Designing a nanobody against a PadR family transcriptional regulator

Target, a PadR family transcriptional regulator from Alphaproteobacteria: MLTTNEQMVMLAISRCGRQAYGLSIQDEMKAHGHAMTLGVLYTVLARLERRQLVHHRDGDATPERGDRAKRFYALTGAGARELRGVLRILDGLRSGPYAPQGA

Starting nanobody, numbered sequentially along the chain: QVQLQESGGGSVQPGGSLTLSCAASGYSDSIVGMGWFRQAPGKENEGVAAISLILSRTTYADSVKGRFTISRDNAKDTVYLRMNSLKPEDTAIYYCASYLGDYSFDYEYDYWGQGTQVTVSS

Co-folded model of the target and the binder:
Amino acid sequence: MLTTNEQMVMLAISRCGRQAYGLSIQDEMKAHGHAMTLGVLYTVLARLERRQLVHHRDGDATPERGDRAKRFYALTGAGARELRGVLRILDGLRSGPYAPQGA
Amino acid sequence: QVQLQESGGGSVQPGGSLTLSCAASGYSDSIVGMGWFRQAPGKENEGVAAISLILSRTTYADSVKGRFTISRDNAKDTVYLRMNSLKPEDTAIYYCASYLGDYSFDYEYDYWGQGTQVTVSS
Repeated sequence: MLTTNEQMVMLAISRCGRQAYGLSIQDEMKAHGHAMTLGVLYTVLARLERRQLVHHRDGDATPERGDRAKRFYALTGAGARELRGVLRILDGLRSGPYAPQGA
Repeated sequence: QVQLQESGGGSVQPGGSLTLSCAASGYSDSIVGMGWFRQAPGKENEGVAAISLILSRTTYADSVKGRFTISRDNAKDTVYLRMNSLKPEDTAIYYCASYLGDYSFDYEYDYWGQGTQVTVSS
């Protein structure tokens, strides 16, 4: 069962593509109205990794990051399966006829 | 492990339309993205359209924008390529391909279909 924070982080990872690291994941969520501190983000990423729903690789340091190596994240096959399962349910609940009051 | 089966190819006159479909099976619920590629005789394989099954976002080659639409069945692991306003230069073998999360760092499509021929001629 994915928590709301886990779903948002995994979606942000997917939106970042090959460039999903702490700051880029945080920026992606902020761009969509969700402010998550890096501390909370890394706690969620660690839990997702322990559950084998994401994995990481370390890239080279760059001058833009003060010469610190970036840790890149991606969904695993299990992570994709879990997230797609939730999204299928949500998409199903969001679809179909809408009959607002007074329509 | 993942198997992809294309269908819907055929012959059509210039200006005509075709819809290709690609059904995935096996470990298909782990697929992150699917795409269509094509290879014309004597040419290299080129990307045509792709869709993220996580984000439902699409990407198109410039040569097909506005004419082709990739979509998916929300309940199935099937993607479609609706091809409108077909031109002779669209003649090619069209391949469906898929990309799994387990291989996300290598940036290559992991599984490919056998291809379906699309021919656009008078």

All structures and binding effects here were computed, and none was tested by experiment.

Trial 1. The first mutation changed nanobody leucine 53 to aspartate. This CDR2 leucine had rested against the target's helical Arg84. The modelled interaction got far weaker, and the starting design remained the current lead. No reliable binding arrangement emerged. Although aspartate can pair with arginine, this position probably needed a nonpolar surface against the long side chain.

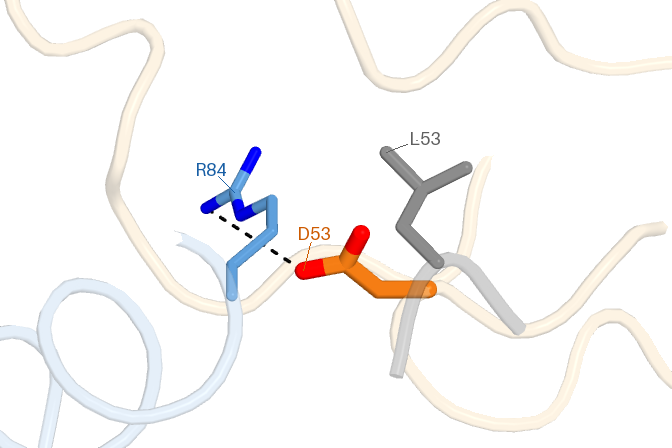
Leucine 53 to aspartate beside target Arg84, with the old side chain gray, the new one orange and the target blue. Only one of the repeated predictions is pictured each time, with dashes for its possible hydrogen bonds; a bond that most other predictions lack is treated as absent in the text.

Trial 2. In CDR1, serine 30 was changed to glutamate. The serine had lain against target Gly77 and hydrogen bonded to its backbone and to Arg81. The mutation was predicted to boost binding and gave a new lead. Glu30 stayed against Gly77 and formed a salt bridge with Arg81, so a charge pair likely outweighed the lost backbone bond. In CDR3, Asp102 also gained hydrogen bonds to target His55 and Leu75, and Tyr103 met His55.

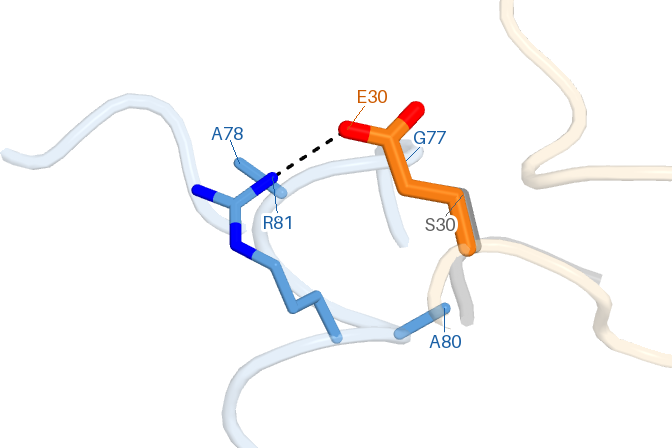
Serine 30 to glutamate, with target Gly77, Ala78, Ala80 and Arg81.

Trial 3. This variant combined isoleucine 54 to leucine in CDR2 with tyrosine 103 to histidine and phenylalanine 105 to leucine in CDR3. Ile54 had touched target Ala80, Leu83 and Arg84, and Tyr103 had contacted His55, Thr76 and Gly77. Phe105 had bonded through the backbone to Arg18 and covered the target strands at His55 to Arg57 and Phe72 to Ala74. The set was expected to reduce affinity and was dropped. Leu54 lost Ala80, His103 only grazed the target, Leu105 kept just Arg57, and the nanobody's Leu53 left Arg84. Thinner packing was the likely cause, though no single mutation could be blamed.

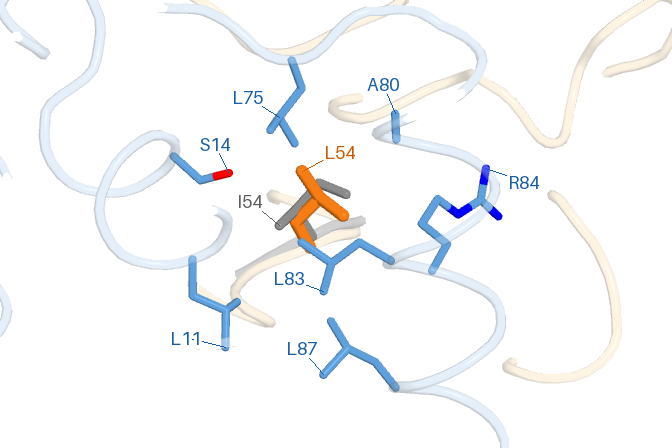
Isoleucine 54 to leucine, among target residues including Ala80, Leu83 and Arg84.

Trial 4. Next came serine 28 to alanine and valine 32 to isoleucine in CDR1, with serine 104 to proline in CDR3. Ser28 had made a backbone hydrogen bond to target Arg84, Val32 had brushed Ala80, and Ser104 had lacked a lasting contact. The modelled interaction got stronger, and all three were carried forward. Ala28 kept the backbone bond and the larger Ile32 settled against Ala80, while Pro104 stayed off the target and Tyr103 lost target Thr76. Better filling or a stiffer CDR3 may have helped, but neither was isolated.

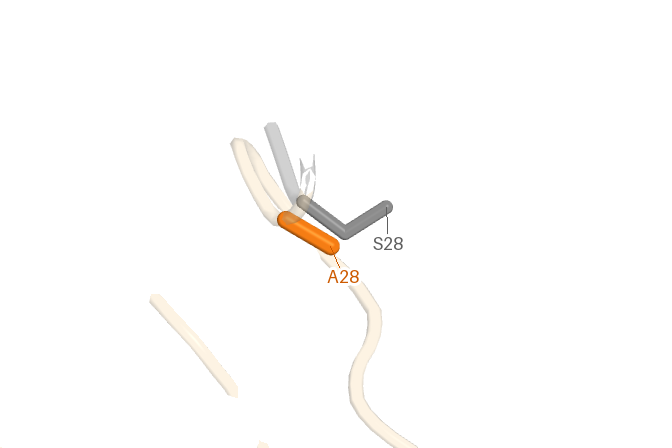
Serine 28 to alanine, with no target residue near enough to draw.

Trial 5. The mutations were glycine 33 to valine in CDR1, and tyrosine 99 to lysine and phenylalanine 105 to tryptophan in CDR3. Only Phe105 had steadily touched the target, at His56, Arg57 and Phe72 to Ala74. Predicted binding was essentially unchanged, so the current lead stood. Val33 and Lys99 stayed clear, while Trp105 added target Arg18 and His55 but lost His56. The nanobody's Asp102 and Pro104 gained contacts and Ile54 lost target Ala80, changes that may have offset one another.

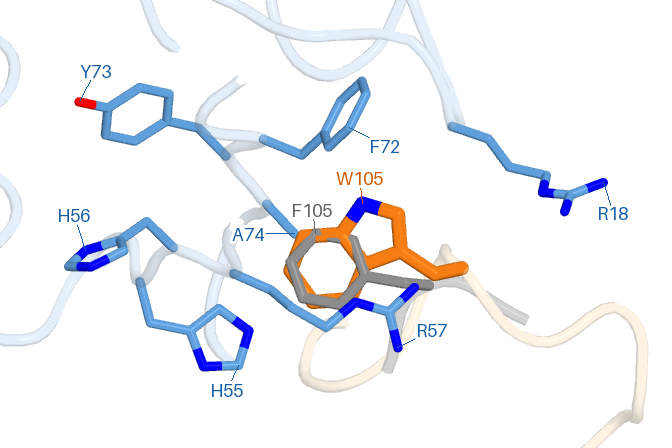
Phenylalanine 105 to tryptophan, with target Arg18, His55 to Arg57 and Phe72 to Ala74.

Trial 6. Two reversions, alanine 28 to serine and glutamate 30 to serine, joined glutamate 108 to arginine in CDR3. Ala28 had bonded to target Arg84, Glu30 had lain on Gly77 and paired with Arg81, and Glu108 had made no steady contact. These mutations were predicted to diminish binding and were discarded. Ser28 kept the backbone bond and Arg108 stayed clear, but Ser30 offered only hydrogen bonds in place of the salt bridge. Given trial 2, that loss probably contributed.

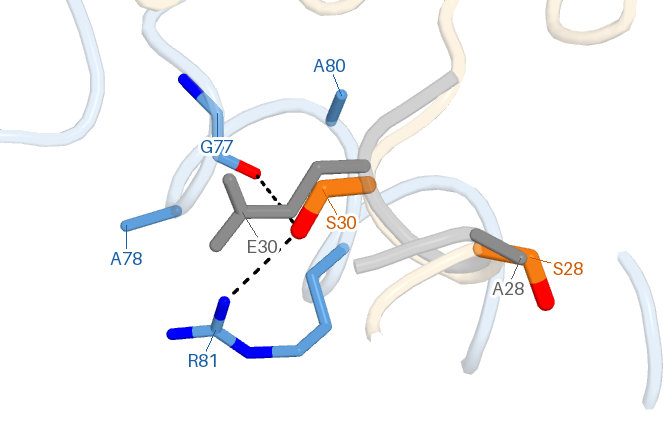
Glutamate 30 to serine and alanine 28 to serine, with target Gly77, Ala78, Ala80 and Arg81.

Trial 7. Phenylalanine 105 to tryptophan was tried alone, again replacing the ring that lay across the target's strands. Expected affinity stayed about level, and the mutation was not kept. Trp105 covered much the same patch, trading His56 for His55 and adding a backbone hydrogen bond to Arg18. The surface apparently accepted either aromatic ring.

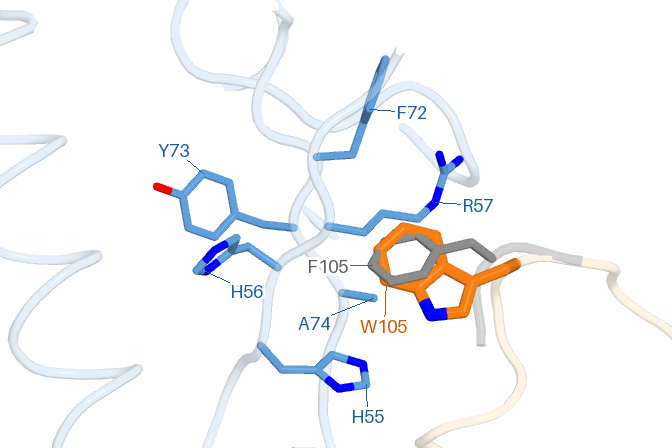
Phenylalanine 105 to tryptophan, with target His55 to Arg57 and Phe72 to Ala74.

Trial 8. Glutamate 30 to serine and isoleucine 32 to valine accompanied phenylalanine 105 to tryptophan. The old residues had engaged target Gly77 and Arg81, Ala80, and the strands, respectively. The modelled interaction got weaker, leaving the lead in place. Ser30 lost Arg81 and Val32 scarcely reached Ala80, while Trp105 kept the strand contacts and Asp102 gained a bond to target Gly77. Since tryptophan alone had been neutral, the CDR1 reversions were the likelier cause.

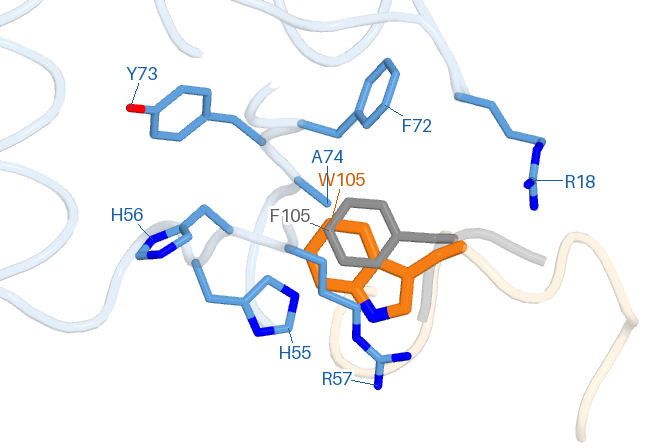
Phenylalanine 105 to tryptophan, with target Arg18 and the strand residues around Arg57 and Tyr73.

Trial 9. This trial changed isoleucine 54 to glutamine, leucine 55 to isoleucine and phenylalanine 105 to isoleucine. Ile54 had nestled among target Ser14, Ala80, Leu83 and Arg84, its CDR2 neighbor Leu55 had touched Ser14 and Arg15, and Phe105 had covered the strands. Affinity was expected to fall sharply, and the variant was rejected. It could not be placed on the target with confidence. A polar amide in a largely nonpolar site and the loss of the aromatic ring were both plausible causes.

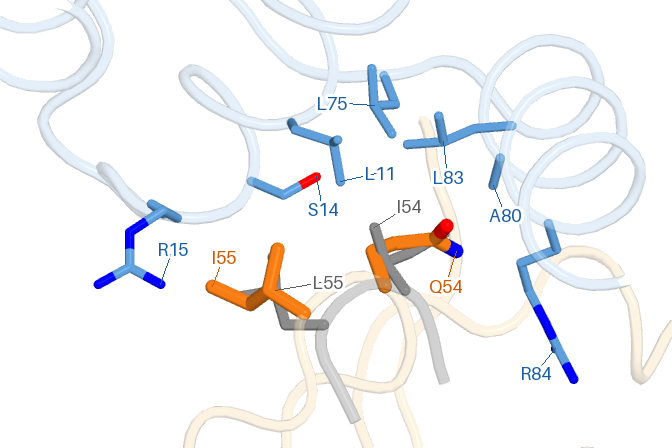
Isoleucine 54 to glutamine and leucine 55 to isoleucine, near target Ser14, Arg15, Ala80, Leu83 and Arg84.

Trial 10. The variant carried isoleucine 31 to leucine, isoleucine 32 to arginine and leucine 55 to serine. Ile31 in CDR1 had made a backbone bond to target Arg84, Ile32 had touched Ala80, and Leu55 had met Ser14 and Arg15. The combination was predicted to diminish binding greatly and was set aside. No dependable complex was obtained. Arginine may have been too bulky and too positive for this arginine-rich helix, and serine too small to replace leucine.

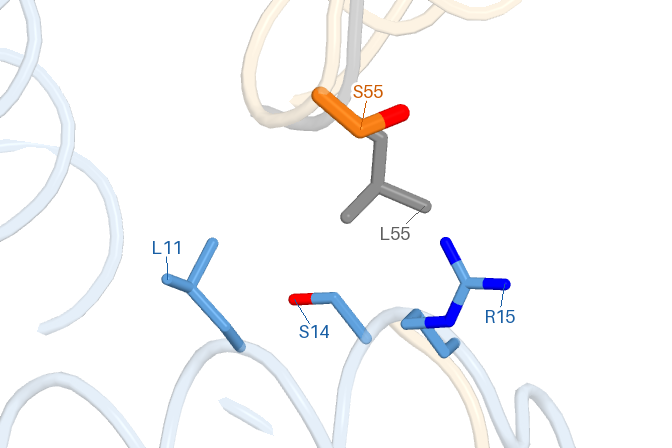
Leucine 55 to serine, with the variant laid onto the earlier design's pose beside target Leu11, Ser14 and Arg15.

Trial 11. Aspartate 102 was changed to leucine. In the current lead, this CDR3 residue only skimmed target His55 and Leu75 to Gly77. The modelled interaction got weaker, so the aspartate stayed. Leu102 made no lasting contact. Such faint contacts explained little, though the aspartate may have supported the loop's shape or complemented the target's positive charge.

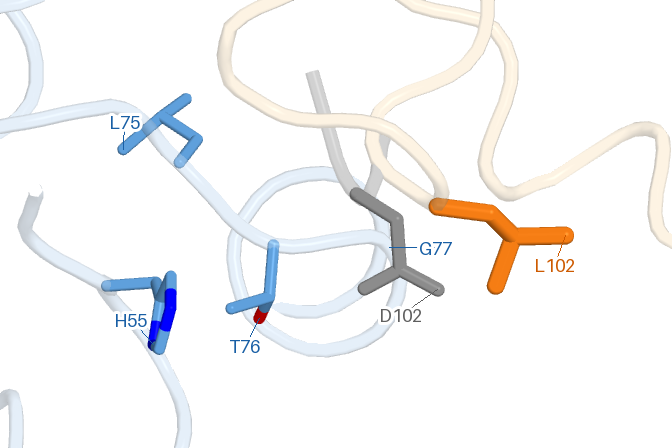
Aspartate 102 to leucine, with target His55, Leu75, Thr76 and Gly77.

Trial 12. Leucine 55 to isoleucine was combined with two CDR3 mutations, glycine 101 to lysine and tyrosine 107 to glutamine. Leu55 had touched target Ser14 and Arg15, Gly101 had grazed Leu75 to Gly77, and Tyr107 had rested on Gly17 and Arg18. Together they were expected to reduce affinity, and none was retained. Ile55 preserved its contacts, but Lys101 and Gln107 held none, and Phe105 lost target Phe72 to Ala74. The nanobody's Ile32 and Arg57 gained target Leu75 and Arg15, respectively, which apparently did not make up for a looser CDR3.

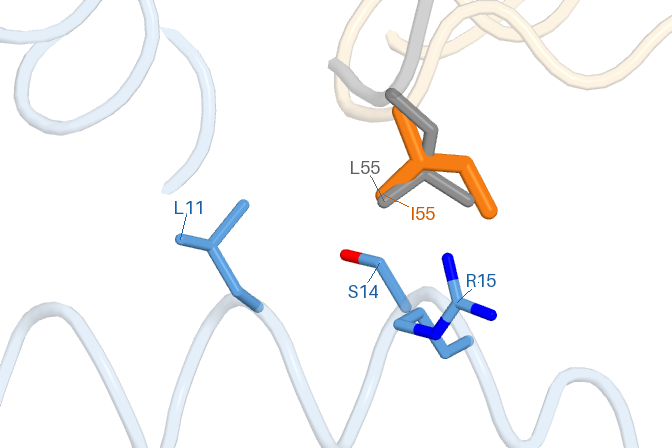
Leucine 55 to isoleucine, with target Leu11, Ser14 and Arg15.

Trial 13. The sole mutation was serine 52 to asparagine, at a CDR2 position without a steady target contact. Predicted binding hardly moved, and the lead was unchanged. Asn52 also stayed off the target, which probably explained the indifference.

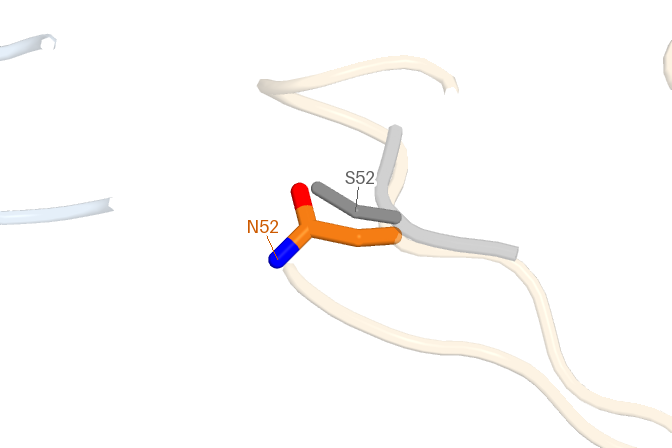
Serine 52 to asparagine, with no target residue within drawing range.

Trial 14. This set comprised aspartate 29 to glutamate, glycine 101 to tyrosine and tyrosine 103 to asparagine. Asp29 in CDR1 had leaned on target Arg81 and made a backbone bond to Arg84. Gly101 had brushed Leu75 to Gly77, and Tyr103 no longer had a steady contact. The variant was predicted to diminish binding and was dropped. Glu29 kept both interactions, Tyr101 reached Thr76, and Asn103 grazed Arg18. These contacts did not explain the decline, although replacing glycine may have strained the loop.

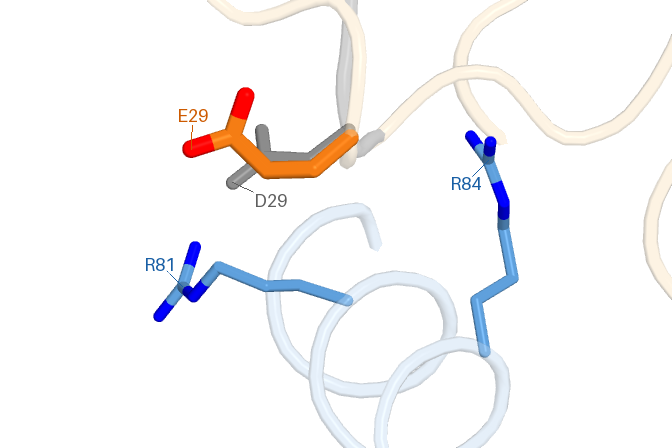
Aspartate 29 to glutamate, with target Arg81 and Arg84.

Trial 15. The mutations were glutamate 30 to tyrosine, aspartate 102 to tyrosine and phenylalanine 105 to tyrosine. Glu30 had contacted target Gly77 and Arg81, Asp102 had skimmed His55 and Leu75 to Gly77, and Phe105 had lain on the strands. The modelled interaction got much weaker, and the current lead remained. No convincing binding geometry was found. Removing two acidic groups, including the partner of Arg81, probably hurt, and the added bulk may have too.

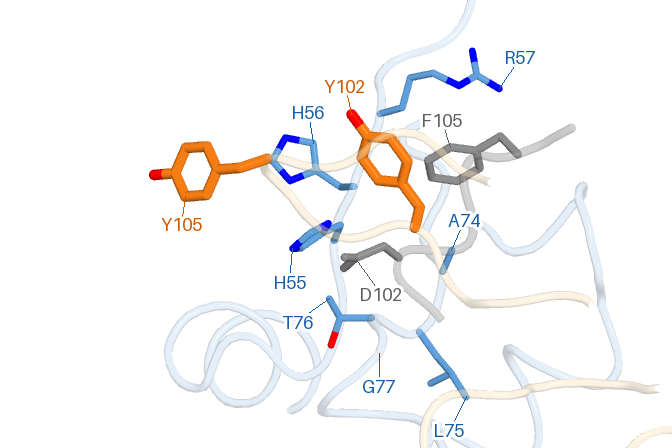
Phenylalanine 105 to tyrosine and aspartate 102 to tyrosine, laid onto the earlier design's pose near target His55 to Arg57 and Ala74 to Gly77.

Trial 16. Serine 52 to asparagine and phenylalanine 105 to tryptophan were joined by leucine 100 to threonine in CDR3. Of the old residues, only Phe105 had steadily touched the target, along its strands. The combination was expected to enhance affinity greatly and became the current lead. Asn52 and Thr100 stayed clear, and Trp105 covered target His56, Arg57, Tyr73 and Ala74. Pro104 now packed against His55 and Ala74, and Tyr107 gained a backbone bond to Arg18. Since the other two mutations had each been neutral alone, Thr100 may have reseated CDR3, perhaps with their help, but it was never tested separately.

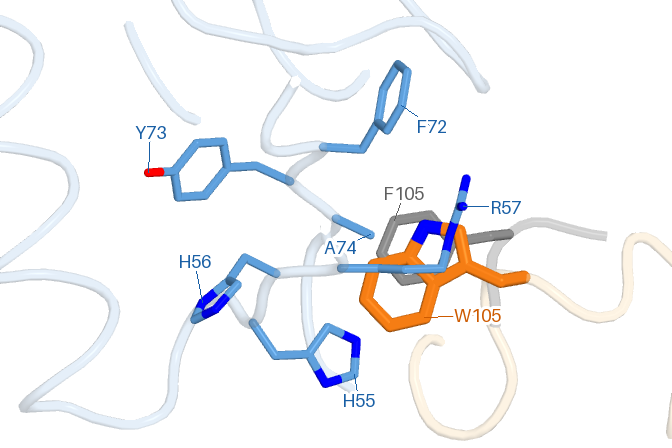
Phenylalanine 105 to tryptophan, with target His55 to Arg57 and Phe72 to Ala74.

Trial 17. Glycine 33 to valine was tried alone, at a CDR1 position with no lasting target contact. Expected affinity was much the same, and the glycine was retained. Val33 likewise stayed clear, suggesting that the position had room to spare.

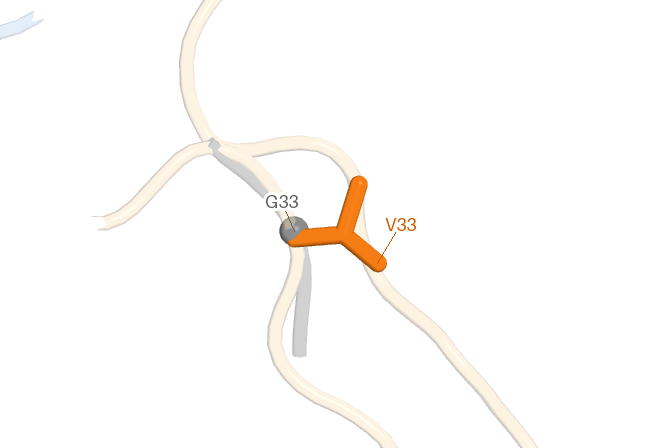
Glycine 33 to valine, with no target residue close enough to show.

The best design came from trial 16 and was predicted to bind far more strongly than the start, with a confidently modelled interface. It carried Ala28, Glu30, Ile32, Asn52, Thr100, Pro104 and Trp105.

Final nanobody: QVQLQESGGGSVQPGGSLTLSCAASGYADEIIGMGWFRQAPGKENEGVAAINLILSRTTYADSVKGRFTISRDNAKDTVYLRMNSLKPEDTAIYYCASYTGDYPWDYEYDYWGQGTQVTVSS

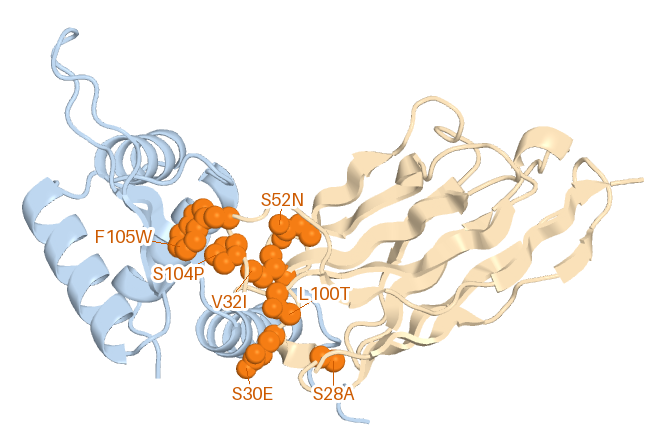
The whole final complex, with the target pale blue, the nanobody pale orange and the side chains differing from the start as orange spheres.

On the target's helices, the predictions favored an acidic residue at nanobody position 30 to pair with Arg81, and nonpolar side chains at 32, 53, 54 and 55 against Ala80, Leu83, Arg84, Ser14 and Arg15. Target Arg84 was a hub, also forming backbone hydrogen bonds with nanobody residues 28, 29 and 31 and a salt bridge with framework Asp77. On the strands and the nearby Arg18, they favored phenylalanine or tryptophan at nanobody position 105, flanked by Pro104 and Tyr107, in a loop containing Thr100, Gly101 and Asp102. They argued against aspartate at 53 and leucine at 102, each tested alone. Less certainly, because the mutations came in groups, they disfavored polar or charged replacements at 32, 54 and 55, an aliphatic residue at 105, and large side chains at 101.